# A nanobody against the helical face of a monooxygenase

How does a binder grip a surface where charged groups sit right beside nonpolar ones? Covering a leucine or an alanine is usually favorable, but covering an aspartate strips away water whose hydrogen bonds need replacing. We face that problem on the antibiotic biosynthesis monooxygenase from Pseudomonadota, at a largely helical site bordered by a strand.

Here is the target: MTTPIKIVAILTARSGKAEALRDLLDSMLAPSRAEPGNLRYDLWTDEAEPERFVLDELYENAEAVAAHRASSHFQTYLAAINDLAERSAFTLRPLGVA

And here is the starting nanobody: EVQLVESGGGVVQPGGSLRLSCAASGFSFSRYSMSWVRQAPGKGPEWVSSISKYGGYTYYADSVKGRFTISRDNSKNTLYLQMNSLRPEDTALYYCARESRTSRKGLEKSSQGTLVTVSS

Backbone model:
Amino acid sequence: MTTPIKIVAILTARSGKAEALRDLLDSMLAPSRAEPGNLRYDLWTDEAEPERFVLDELYENAEAVAAHRASSHFQTYLAAINDLAERSAFTLRPLGVA
Amino acid sequence: EVQLVESGGGVVQPGGSLRLSCAASGFSFSRYSMSWVRQAPGKGPEWVSSISKYGGYTYYADSVKGRFTISRDNSKNTLYLQMNSLRPEDTALYYCARESRTSRKGLEKSSQGTLVTVSS
Repeated sequence: MTTPIKIVAILTARSGKAEALRDLLDSMLAPSRAEPGNLRYDLWTDEAEPERFVLDELYENAEAVAAHRASSHFQTYLAAINDLAERSAFTLRPLGVA
Repeated sequence: EVQLVESGGGVVQPGGSLRLSCAASGFSFSRYSMSWVRQAPGKGPEWVSSISKYGGYTYYADSVKGRFTISRDNSKNTLYLQMNSLRPEDTALYYCARESRTSRKGLEKSSQGTLVTVSS
């Protein structure tokens, strides 16, 4: 039995950076979804604050998360993200998940 | 109507090179990240490479990294894939796809693709 791992990342664009941030996040969708252990990689925007974006990620297990973090696309994202956004990311384990 | 038309495929020997093109129409090409996807005979679709809308971010599957180069020319609504050092395992139908934000694992396919055959 594997334990799914959820990641929620909240990315608030720095002043003047919302379009560049959106471009980076959009570009991450296909490569992240192509990872064998990725179950979800969805990009959302905050209705009230449109320059706040949320990545909703789900992985089969901890090994899948490690593979994501080791990927070249994640490293490209990590190298760029701090200049574009304030980032909060949460690695979550299930408590009551359907 | 979204249209994507691939070209540049063919038969090539191992170690050879090909350049694929994807001509886009029916949408604002410059507003979308684009991808190349391939499907080998009897296999499911395999993501190959992606490029951001302005070209600043490029990504490659491990199996093609260092051999393939994705690029785009937004003034010509055209996506490219330069394929070098081709191997028999690169044999596949190649097609371009627009990123879809409404599908969890989806890449919108609206094309027939172009066949690449790598064989002696």

Numbering runs sequentially along each chain, with no antibody scheme. All the structures and binding effects are computed, and none has been checked by experiment. We compare each candidate with the parent sequence, meaning the best design up to that point.

## The strand edge

We begin with R104G in the binder, and the result is a large predicted loss. Arg104 hydrogen-bonds to the backbone of target Leu39, whereas the glycine candidate cannot be placed reliably on the target. Glycine both removes the side chain and loosens the backbone, so either could be responsible.

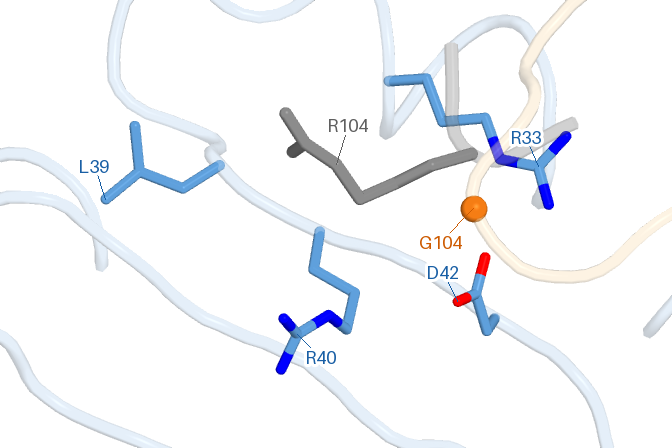
R104G beside target Arg33, Leu39, Arg40 and Asp42, with the old side chain gray, the new residue orange and target residues blue. The close-ups each come from a single predicted structure, whose polar contacts are dashed; the text follows the consensus of the predictions, so the two can differ.

With R104Y, predicted binding is about the same. Tyr104 gives up the Leu39 bond, but its backbone hydrogen-bonds to target Arg33, and it rests against target Arg40 and Asp42. A positive charge here appears dispensable. The parent sequence keeps its arginine.

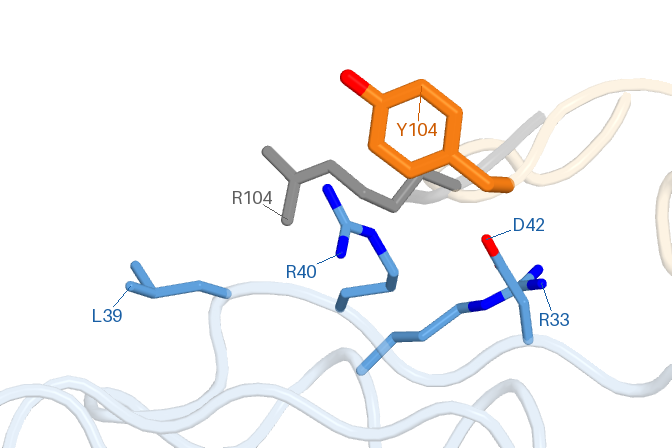
R104Y with target Arg33, Leu39, Arg40 and Asp42.

## The helices facing the binder's CDR2 loop

Y57R brings a large predicted loss. Binder Tyr57 lies against target Leu24, Thr76 and Ala80, and with arginine there is no dependable model of the complex. That mostly nonpolar patch presumably suits an aromatic ring better than a charged group.

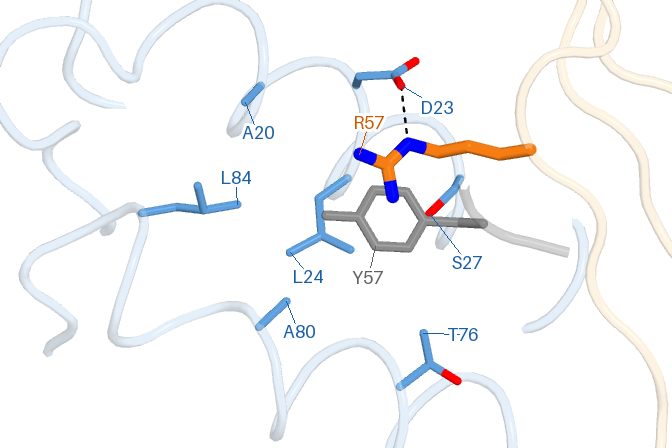
Y57R among target residues including Leu24, Thr76 and Ala80.

Next door, G56V gives a predicted gain. Binder Gly56 has no consistent contact, and valine only grazes target Asp23, but binder Ser52 now hydrogen-bonds to that aspartate. The benefit may be indirect, with valine restricting the loop and positioning the serine. Val56 enters the parent sequence.

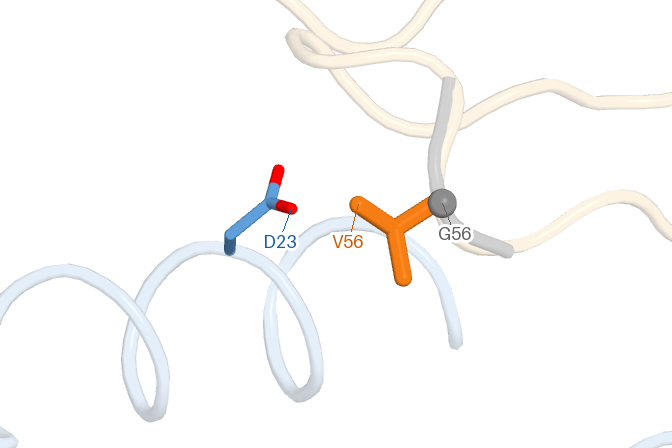
G56V beside target Asp23.

On this new parent, Y57R is again a large predicted loss. The tyrosine's packing against target Leu24, Thr76 and Ala80 gives way to an uncertain complex, so Val56 does not compensate.

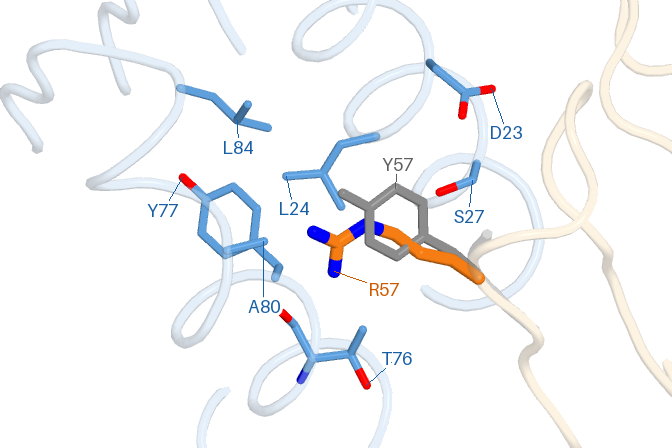
Y57R overlaid on the Val56 parent's pose, near target Leu24, Thr76 and Ala80.

For S52L, the predicted loss is also large. Leucine cannot make the serine's side-chain hydrogen bond to target Asp23, and no convincing binding arrangement emerges. Both the missing hydroxyl and the added bulk may matter.

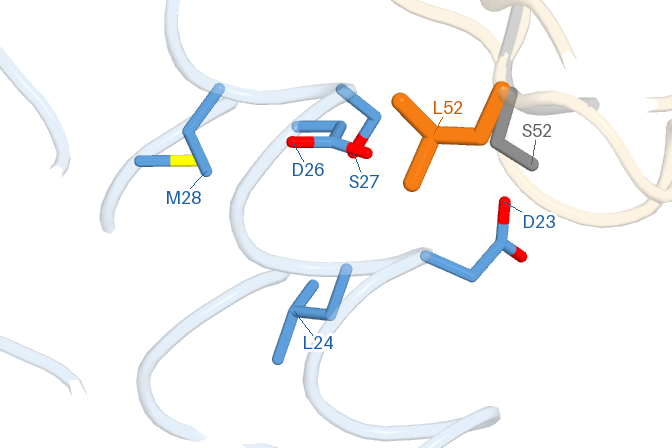
S52L overlaid on the parent's pose, near target Asp23, Asp26 and Ser27.

Y57Q produces a large predicted loss. Glutamine replaces the ring that covers target Leu24, Thr76 and Ala80, and the binder's placement becomes uncertain. Since glutamine is neutral, charge alone cannot explain this position's sensitivity, and the broad aromatic surface is the likelier requirement.

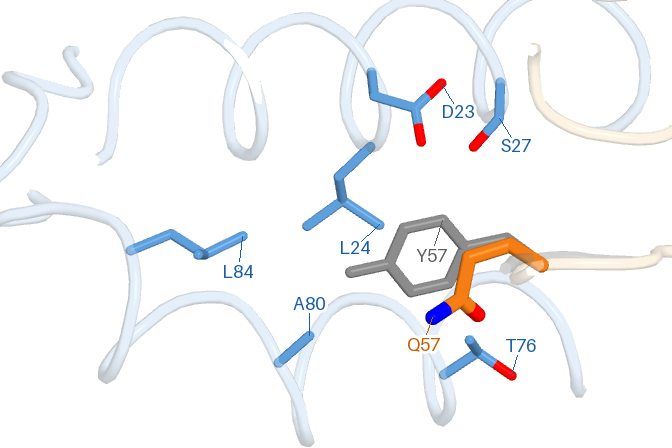
Y57Q overlaid on the parent's pose, near target Leu24, Thr76 and Ala80.

## Around target Ser27 and Ala30

S100L leaves predicted binding essentially unchanged. In the current parent, Ser100 only brushes target Leu29. Leucine packs against target Ala30 and Ala34, and its backbone hydrogen-bonds to target Arg33. Meanwhile, binder Arg101 is no longer close to the similarly charged target Arg22, but binder Tyr57 loses target Ala80. These changes may cancel, and Ser100 stays.

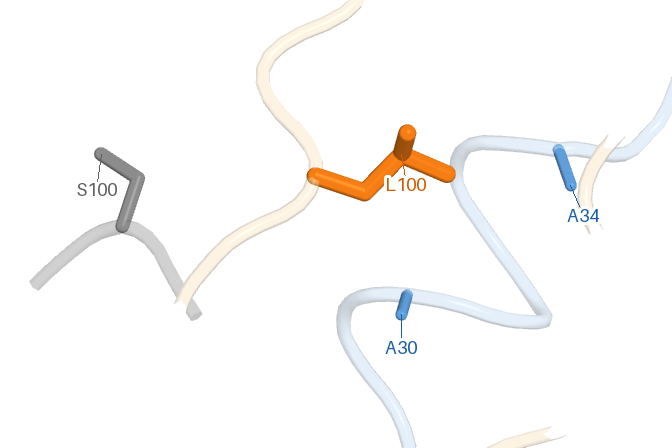
S100L near target Ala30 and Ala34, with the parent overlaid on the candidate's pose.

Now consider Y59N, which yields neither a predicted gain nor a loss. Binder Tyr59 hydrogen-bonds to target Ser27 and lies against it, along with target Met28, Pro31, His73 and Thr76. Asparagine keeps Pro31 and bonds to the Ser27 backbone. Binder Tyr57 loses target Ala80 but picks up target Asp23 and Ser27, which may help offset the missing ring. The parent retains Tyr59.

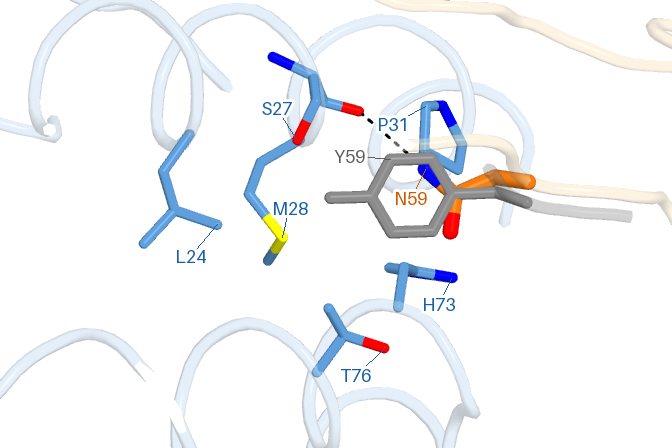
Y59N with target Ser27, Met28, Pro31, His73 and Thr76.

A large predicted loss follows from S52N. Where serine bonds to target Asp23, asparagine leaves us without a trustworthy complex. Asparagine can donate hydrogen bonds, so polarity seems insufficient. Taken with leucine, this suggests a need for serine's small size and geometry.

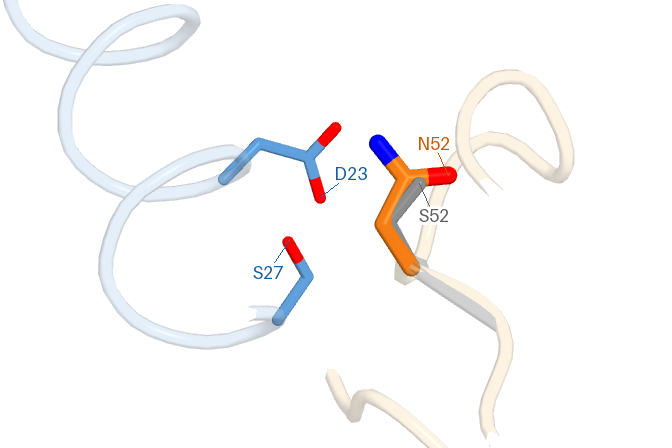
S52N overlaid on the parent's pose, beside target Asp23 and Ser27.

Y57K comes out as a large predicted loss. The binder again has no well-defined position once the ring is gone from target Leu24, Thr76 and Ala80. Lysine's flexible carbon chain is apparently a poor substitute for a flat ring.

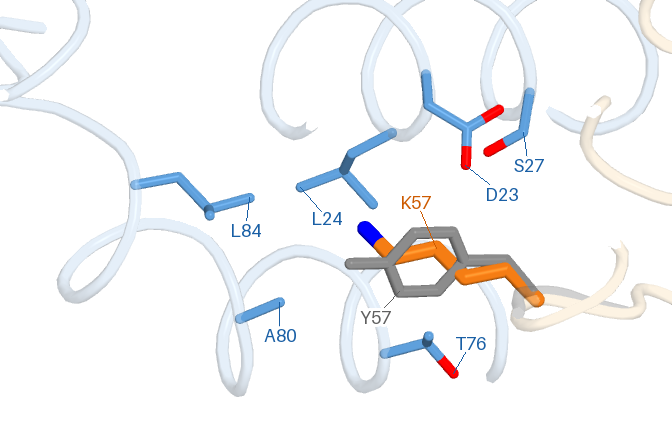
Y57K overlaid on the parent's pose, near target Leu24, Thr76 and Ala80.

## Across the strand and the helices

R104K makes no appreciable difference to predicted binding. In this parent, Arg104 packs against target Asp42 and forms a salt bridge with it, while sitting near the positive target Arg40. Lysine holds no persistent contact, yet does as well. That points to backbone flexibility as the likelier trouble with glycine here. Arg104 remains.

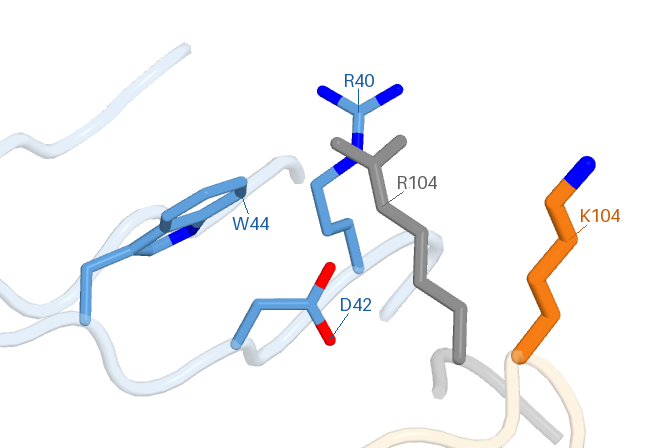
R104K with target Arg40, Asp42 and Trp44.

With Y59Q we get a large predicted loss. Glutamine still touches target Pro31 and His73, but lacks the tyrosine's hydrogen bond to target Ser27 and the rest of its packing. Binder Tyr57 also loses target Thr76 and Ala80 while gaining target Asp23. Glutamine is just one methylene longer than the tolerated asparagine, perhaps enough to misplace its amide for bonding to Ser27.

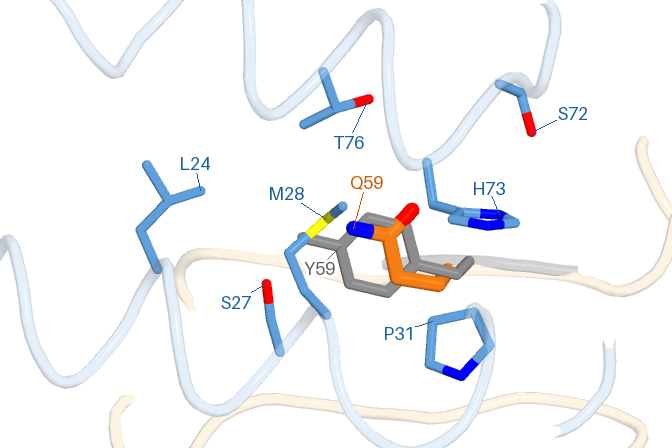
Y59Q with target Ser27, Pro31, His73 and Thr76.

S33K causes a large predicted loss too. Binder Ser33 lightly touches target Asp26 and Ser27, and the lysine candidate has no reliable bound structure. A nearby aspartate might attract lysine, but there is probably too little room for it.

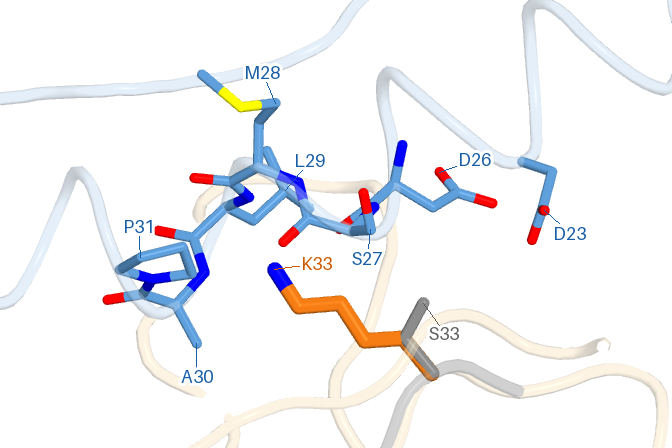
S33K overlaid on the parent's pose, near target Asp26, Ser27 and Ala30.

The mutation Y54S delivers a predicted gain. Binder Tyr54 packs against target Glu19 and hydrogen-bonds to it, whereas serine bonds to target Asp23 through both backbone and side chain. Binder Lys53 trades its Glu19 salt bridge for packing against target Arg22, and binder Arg101 no longer sits close to that arginine. Better hydrogen bonding around Asp23 plausibly outweighs the lost Glu19 contacts. Ser54 joins Val56 in the parent sequence.

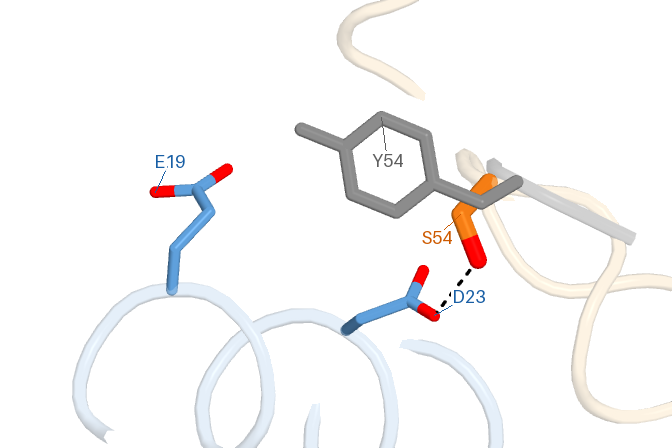
Y54S with target Glu19 and Asp23.

For S35W, we see a large predicted loss. Binder Ser35 scarcely reaches target Ala30. Tryptophan packs against it, but binder Leu107 loses its own contact there, and binder Lys53 and Arg101 both end up near the positive charge of target Arg22. The bulky ring seems to disturb the surrounding fit.

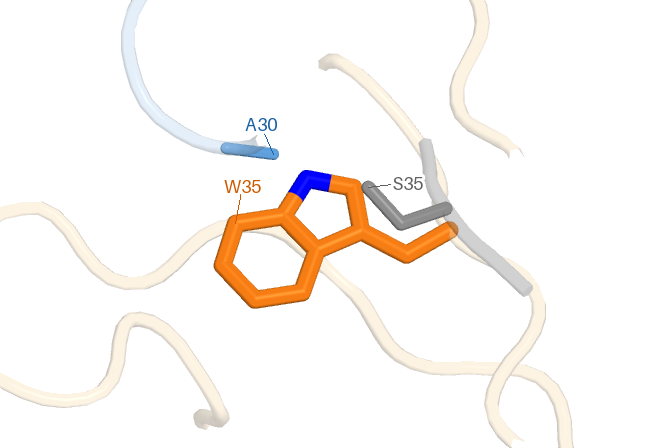
S35W beside target Ala30.

S103R is level with the parent in predicted binding. Serine skims target Asp42 and Trp44, and arginine merely skims Asp42 without forming a salt bridge. Binder Lys53 regains its salt bridge to target Glu19, with no evident net benefit. The mutation is not kept.

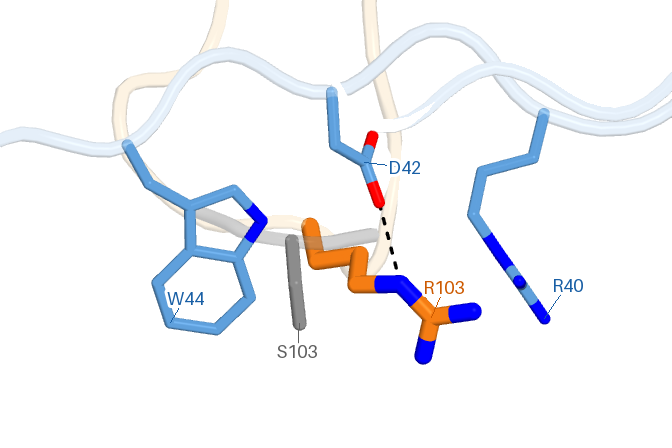
S103R with target Arg40, Asp42 and Trp44.

## The whole interface

The best design carries G56V and Y54S, which together give a large predicted gain over the start and a confidently modeled interface.

Its sequence is: EVQLVESGGGVVQPGGSLRLSCAASGFSFSRYSMSWVRQAPGKGPEWVSSISKSGVYTYYADSVKGRFTISRDNSKNTLYLQMNSLRPEDTALYYCARESRTSRKGLEKSSQGTLVTVSS

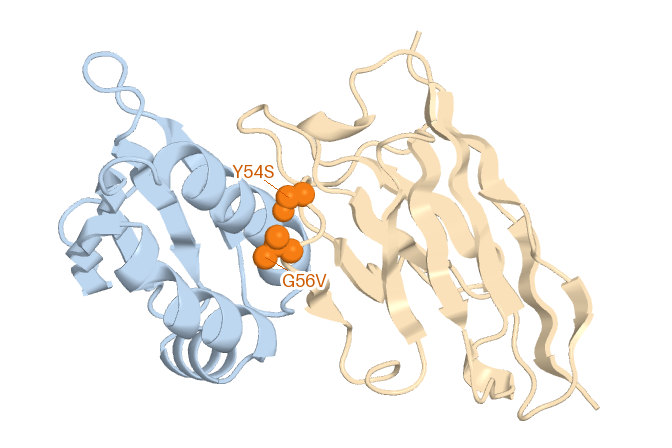
The final complex, with the target pale blue, the binder pale orange and the side chains from G56V and Y54S as orange spheres.

So what does this target want? The predictions favor compact hydrogen-bond donors around target Asp23, supplied by binder Ser52, Ser54 and the backbone of Lys53, with Val56 perhaps steadying the loop. They favor tyrosine at binder position 57, covering target Leu24, Thr76 and Ala80. At binder position 59, they favor a side chain that can hydrogen-bond to target Ser27, as tyrosine and asparagine both do.

On the binder, the predictions argue against larger residues at Ser33, Ser35 and Ser52, flexible polar or charged replacements for Tyr57, glutamine at 59 and glycine at 104. Positions 100, 103 and 104 tolerate the other mutations tried, but new contacts there bring no predicted gain.